The target was a group 1 truncated hemoglobin from Pseudomonadota.

Target sequence: MKQFKFRPAALAMISGMVLACSAVNAHAGYYEEFGQKQGIANIIDDFVGVVAADNRINSYFAHANIPALKAALTNQVCEALGGPCKYTGPAMGPLHHSMGVTQAAFNALTEDLIIAMDQHHVSVPAQNHLIKILAPMSKDIITK

Starting minibinder sequence: SRRERLLRSFKLFLRMVVLRMLEEKGIDDDDEFDELYEEMLENSKSFFDRIAEKYDDDEFDEYLEKRRKKFSKN

The predicted pose of the binder on its target:
Amino acid sequence: MKQFKFRPAALAMISGMVLACSAVNAHAGYYEEFGQKQGIANIIDDFVGVVAADNRINSYFAHANIPALKAALTNQVCEALGGPCKYTGPAMGPLHHSMGVTQAAFNALTEDLIIAMDQHHVSVPAQNHLIKILAPMSKDIITK
Amino acid sequence: SRRERLLRSFKLFLRMVVLRMLEEKGIDDDDEFDELYEEMLENSKSFFDRIAEKYDDDEFDEYLEKRRKKFSKN
Repeated sequence: MKQFKFRPAALAMISGMVLACSAVNAHAGYYEEFGQKQGIANIIDDFVGVVAADNRINSYFAHANIPALKAALTNQVCEALGGPCKYTGPAMGPLHHSMGVTQAAFNALTEDLIIAMDQHHVSVPAQNHLIKILAPMSKDIITK
Repeated sequence: SRRERLLRSFKLFLRMVVLRMLEEKGIDDDDEFDELYEEMLENSKSFFDRIAEKYDDDEFDEYLEKRRKKFSKN
């Protein structure tokens, strides 16, 4: 059996952050500032639309199941903001291994998310909070 | 507009710089992130304004037109 142990520290850190969420949720308003789960889902709807129109990156999503993608992203953002949701999809590194995502593509994706958040009047501090959580995931997503 | 896109890209770049700086110091705090970001953005205001003046909508339209022509020929 191939060892799956080279990520125990990452799993422990993720679990530890979840267990300490009552203290880490010091700004309890971010989930609410995004409009709870429904507000997040509305932002994700607009985000996916912006991405679909963005020729820099839309090829990465040419075969995506759009409803499933929206549901997964909504849960991921909801969980990241301290909401009552769980991302249950695969780990980002193995999922993106063969996709060839570049730093420029990741930046374009993040810019499109900012467009959607601006359209929904999400405050700069709330946007910064989400970007701060998502940007380190670039190491797991970028494969080139 | 294209200037708004350029400014958005610059603001994202500043956020990435702040993230890297605080990560190197082991700091994971929203208030320190927001304060440093706003300080860097304010210090970059004149540069930011000069970039916004230099780029116009025609430059972006020309880029899109070149890509359409290249795609049609192939």

All structures were predicted, and every binding outcome was inferred from them rather than measured.

## Mutant 1: position 8

Versus the starting design, R to E at position 8 was predicted to bind far worse. On the binder's first helix, R8 had rested against target I114 and I115, whereas the mutant could not be placed reliably. A carboxylate probably suited this hydrophobic patch poorly, especially with the target's acidic E111 and D118 nearby.

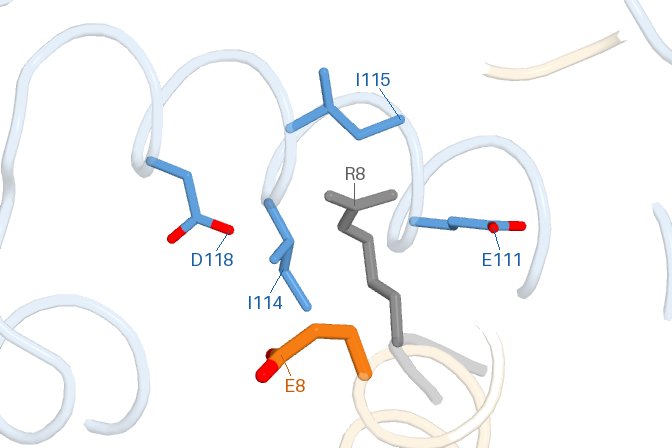
R to E at position 8, with the old side chain gray, the new one orange, and target E111, I114, I115 and D118 blue. Dashes in these pictures mark polar contacts in a single prediction; the discussion ignores those that don't recur across predictions.

## Mutant 2: position 28

Change: D to K at position 28. Predicted hold on the target: neither clearly tighter nor looser. The binder's loop residue D28 had formed a salt bridge with target K132, and K28 made a backbone hydrogen bond to it instead. The bridge therefore seemed dispensable, but the starting design remained the running best.

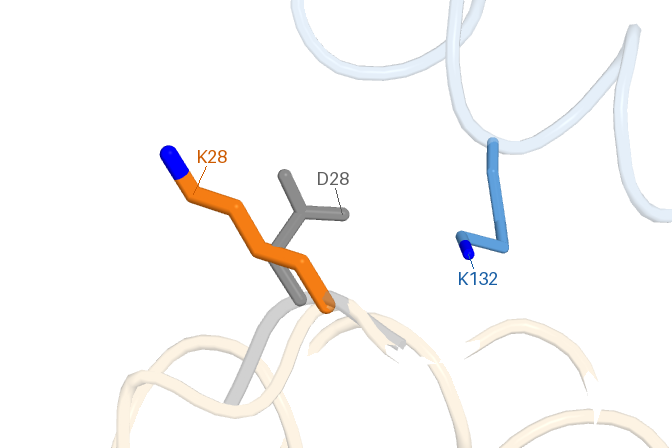
D to K at position 28, beside target K132.

## Mutant 3: positions 15 and 33

The mutant with R to F at position 15 and F to H at position 33 was predicted to engage the target far less strongly than the running best did. Binder R15 had hydrogen-bonded to target N128 and leaned on I131, while binder F33 had lain against target N128 and K132. No dependable binding mode emerged. Losing the arginine's hydrogen bond may have mattered, but the two effects could not be separated.

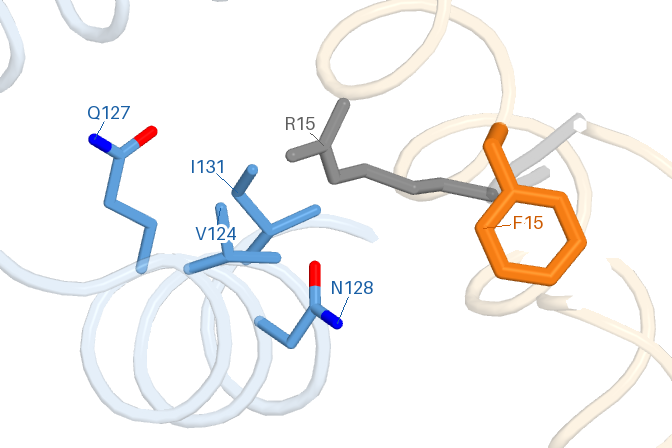
R to F at position 15, with the mutant overlaid on the earlier pose, near target V124, Q127, N128 and I131.

## Mutant 4: positions 8 and 28

With R to F at position 8 and D to F at position 28, the binder was expected to bind far worse. Its placement became uncertain, where previously R8 had met target I114 and I115 and D28 had paired with target K132. A rigid ring might have crowded the isoleucines, though neither substitution was tested alone.

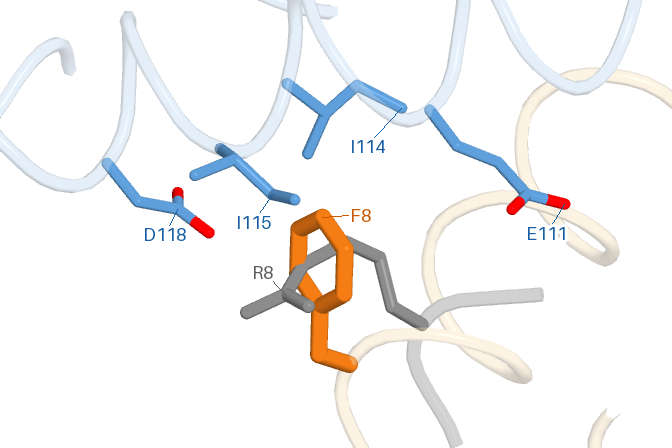
R to F at position 8, with the mutant overlaid on the earlier pose, near target E111, I114, I115 and D118.

## Mutant 5: position 12

Versus the running best, L to N at position 12 was computed to bind worse. Binder L12, on the first helix, had nestled against target N107, T110 and I114, and the mutant had no convincing docked arrangement. A polar amide was probably a poor substitute for leucine's nonpolar surface.

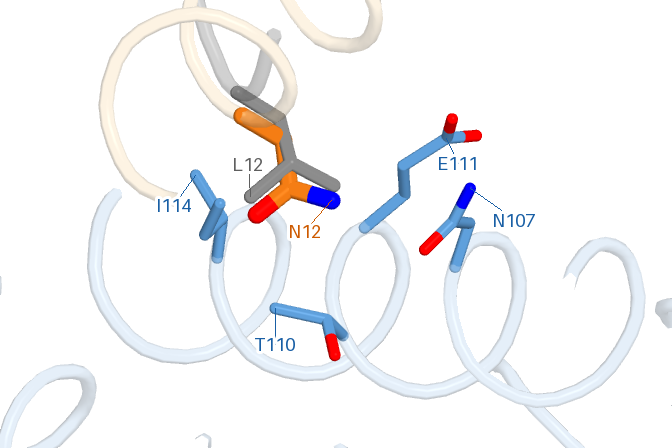
L to N at position 12, among target N107, T110, E111 and I114.

## Mutant 6: position 8

Change: R to A at position 8. Modelled hold on the target: tighter. A8 kept the arginine's contacts with target I114 and I115 and added E111. Elsewhere, binder E4 gained a hydrogen bond to target Q119, binder K11 a salt bridge with target D118, and binder R15 a hydrogen bond to target Q127. The small methyl group probably let the helix settle so that its neighbors reached these partners. This mutant became the running best.

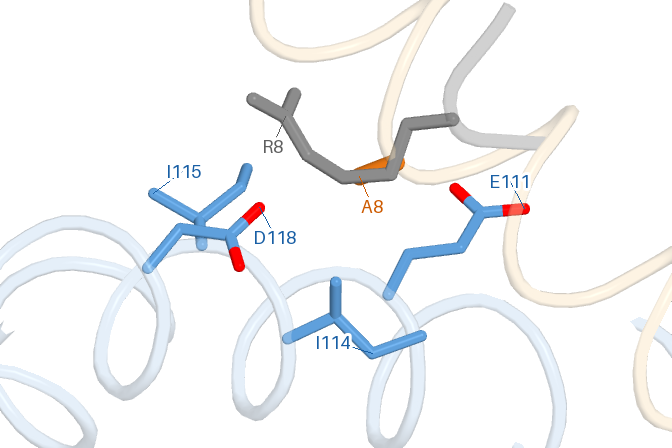
R to A at position 8, facing target E111, I114, I115 and D118.

## Mutant 7: position 34

The mutant with D to T at position 34 was predicted to engage the target more strongly than the running best did. Like the aspartate, T34 on the second helix touched target P125 and hydrogen-bonded to N128. Binder D30 picked up contact with target H129, while binder M16 lost target A135. The contacts did not clearly explain the gain, though a neutral side chain with a methyl group may have suited the proline better. T34 was carried forward with A8.

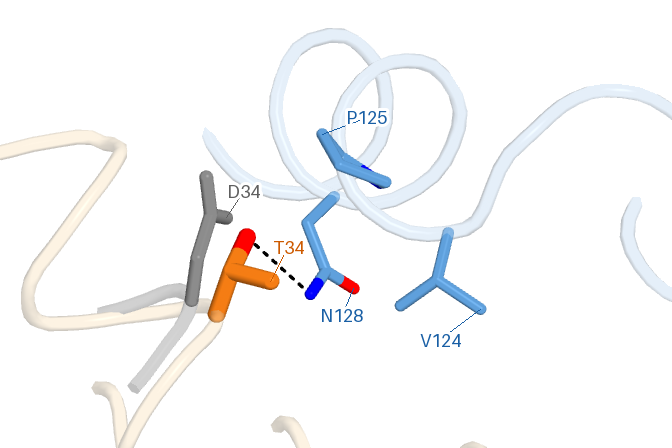
D to T at position 34, beside target V124, P125 and N128.

## Mutant 8: positions 8 and 19

With A to F at position 8 and L to R at position 19, the binder was expected to bind far worse. A8 had fitted against target E111 and I115, and L19 against target K132; the mutant found no reliable placement. Bulk at position 8, a positive charge facing the lysine, or both could have been responsible.

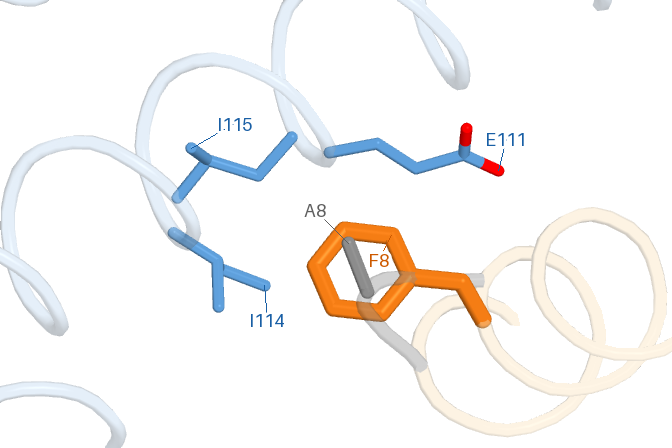
A to F at position 8, facing target E111, I114 and I115.

## Mutant 9: position 19

Versus the running best, L to Y at position 19 was predicted to bind worse. Y19 kept the leucine's contact with target K132 and also reached A135, as binder M16 now did again. The added contacts did not explain the decline, though the larger ring may have been awkward to accommodate.

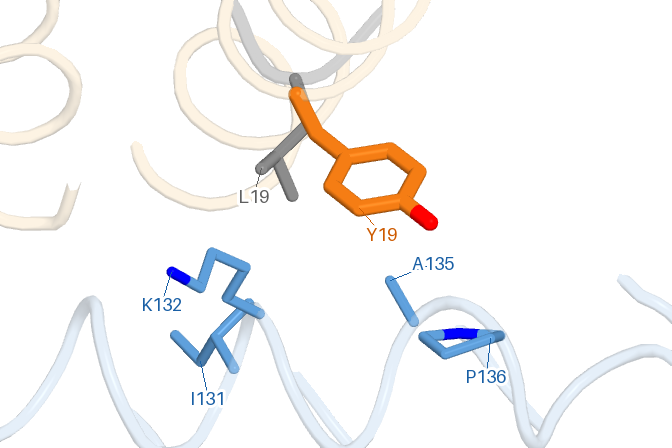
L to Y at position 19, near target I131, K132, A135 and P136.

## Mutant 10: positions 5 and 19

Change: R to K at position 5 and L to F at position 19. Computed hold on the target: far looser. Binder R5 had formed a salt bridge with target D54 and lain against the like-charged R56, whereas K5 only grazed target A53, D54, E111 and I115. F19 kept target K132 and added A135, as tyrosine had. Binder S9 gained packing against target E111, and binder R68 approached target R56. The lost bridge, the ring and this new pairing of positive charges were all possible causes.

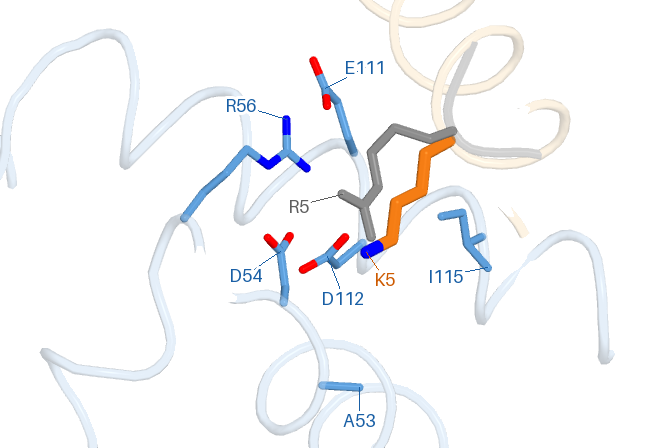
R to K at position 5, near target A53, D54, R56, E111, D112 and I115.

## Mutant 11: position 12

The mutant with L to V at position 12 was predicted to engage the target less strongly than the running best did. V12 still met target T110, E111 and I114 but no longer reached N107. Binder R5 gained a salt bridge with target E111, and binder E4 lost its packing against target I115. Together with the asparagine result, this suggested that the site needed both leucine's reach and its nonpolar character.

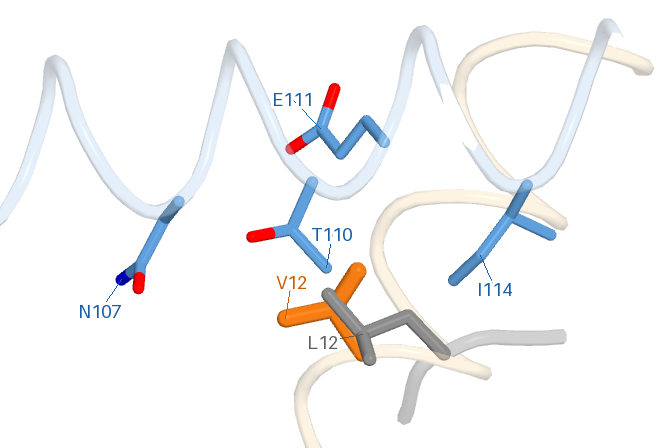
L to V at position 12, among target N107, T110, E111 and I114.

## Mutant 12: position 15

With R to I at position 15, the binder was expected to bind far worse. R15 had hydrogen-bonded to target Q127 and N128 while lying against I131, and without it the complex could not be modelled with confidence. Isoleucine offered neither the length nor the hydrogen-bond donors, a likely explanation that also fitted the earlier mutant containing F15.

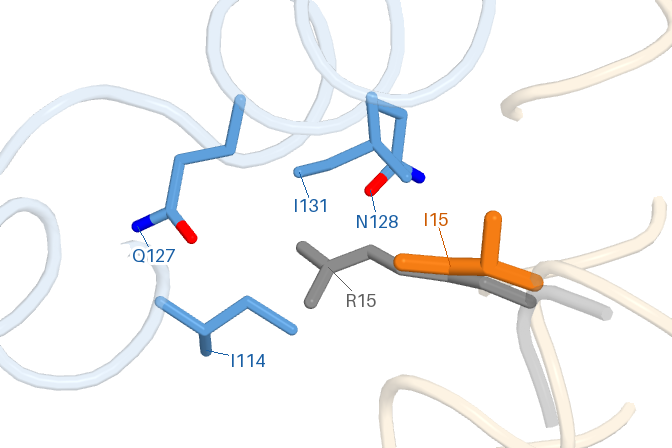
R to I at position 15, near target I114, Q127, N128 and I131.

## Mutant 13: positions 16 and 53

Versus the running best, M to Q at position 16 plus E to D at position 53 was predicted to bind better. M16 had only brushed target I131 and A135, whereas the amide of Q16 hydrogen-bonded to target N107. Binder position 53 had no lasting target contact before or after. The new bond was a plausible cause, but its effect was not isolated. Both substitutions were carried forward.

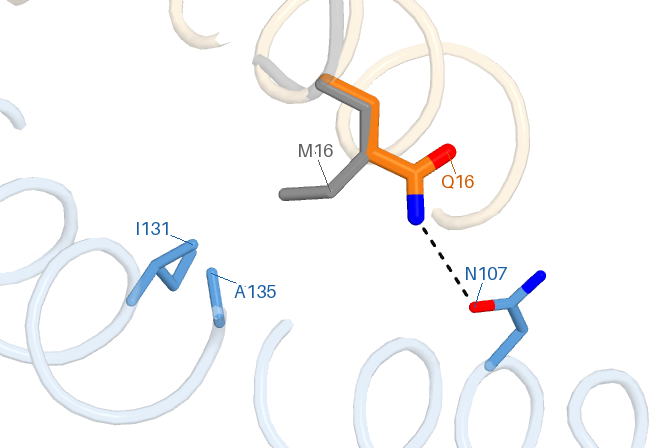
M to Q at position 16, near target N107, I131 and A135.

## Mutant 14: position 19

Change: L to A at position 19. Predicted hold on the target: tighter. L19 had touched target K132, while A19 made no persistent contact. Binder A8 regained target I114, binder R5 lost salt bridges with target D54 and D112, and binder F33 lost target K132. The contacts alone did not explain the gain. Less bulk may have eased the seating of the first helix, consistent with the poorer results for mutants with larger residues here. A19 joined the running best.

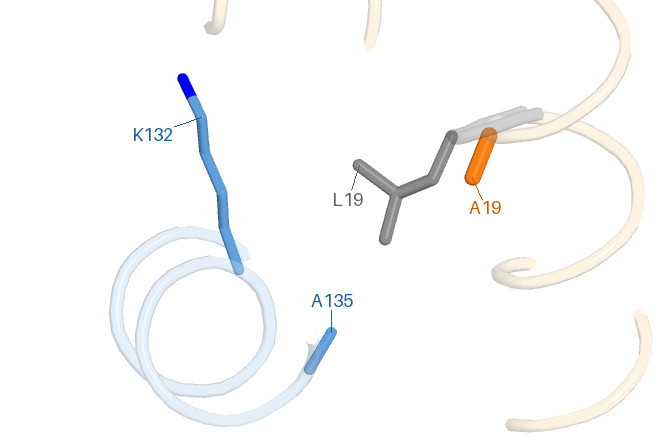
L to A at position 19, near target K132 and A135.

## Mutant 15: position 68

The mutant with R to T at position 68 was computed to engage the target far less strongly than the running best did. R68, on the binder's third helix, had only skimmed target N107 and E111, and T68 made no consistent contact. So small a difference in contacts left the large drop unexplained.

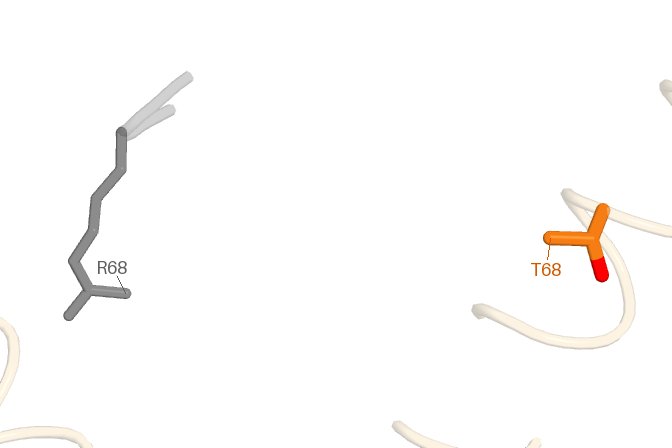
R to T at position 68, with the old binder overlaid on the new pose and no target residue close enough to draw.

## Mutant 16: position 8

With A to Y at position 8, the binder was expected to bind far worse. Y8 kept target I114 and I115, gave up E111, and both touched and hydrogen-bonded to D118. Binder D30 gained a hydrogen bond to target Y30 and contact with H129. However, binder E4 lost target I115 and Q119, and binder K11 lost its bridge to target D118. The ring probably displaced the helix, undoing much of what alanine had allowed.

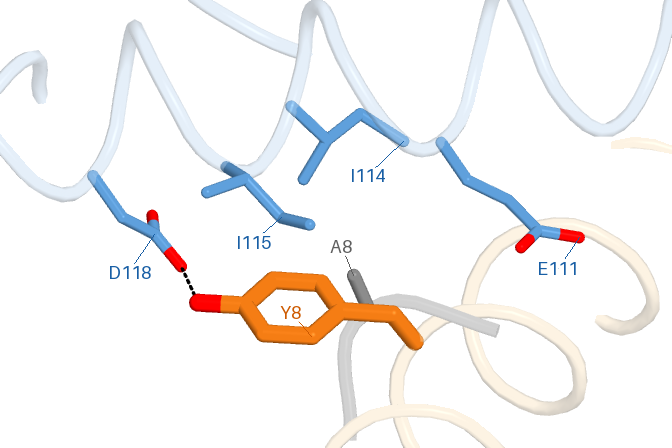
A to Y at position 8, facing target E111, I114, I115 and D118.

## The overall best design

Mutant 14 was the overall best, with a confidently modelled interface and far better predicted binding than the start. It carried R to A at position 8, M to Q at position 16, L to A at position 19, D to T at position 34 and E to D at position 53.

Final sequence: SRRERLLASFKLFLRQVVARMLEEKGIDDDDEFTELYEEMLENSKSFFDRIADKYDDDEFDEYLEKRRKKFSKN

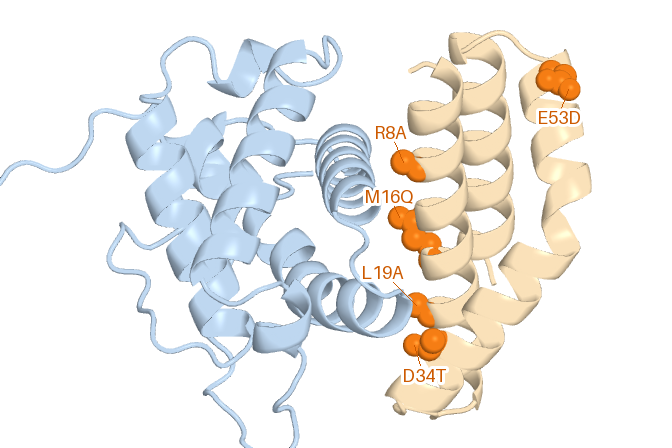
The final complex, with the target pale blue, the binder pale orange, and side chains that differ from the start as orange spheres.

## What the predictions favored

The predictions favored a first helix seated against the target's helical surface from N107 to Q119. Binder position 8 did best with a small alanine against target I114 and I115, accompanied by polar links from binder E4 and K11 to target Q119 and D118. Position 12 called for a nonpolar side chain of leucine's length, and position 15 for a long hydrogen-bond donor, arginine, reaching target Q127 and N128.

Around this core, the predictions favored alanine at position 19 and threonine at position 34, the latter beside target P125 and N128. Glutamine at position 16, bonded to target N107, was favored in a pair with binder D53. Binder R68 was worth keeping despite its slight contact, whereas position 28 tolerated charge reversal.

The predictions argued against an acid or an aromatic ring at position 8, shorter side chains at positions 12 and 15, and extra bulk at position 19, even where a larger residue added contacts of its own.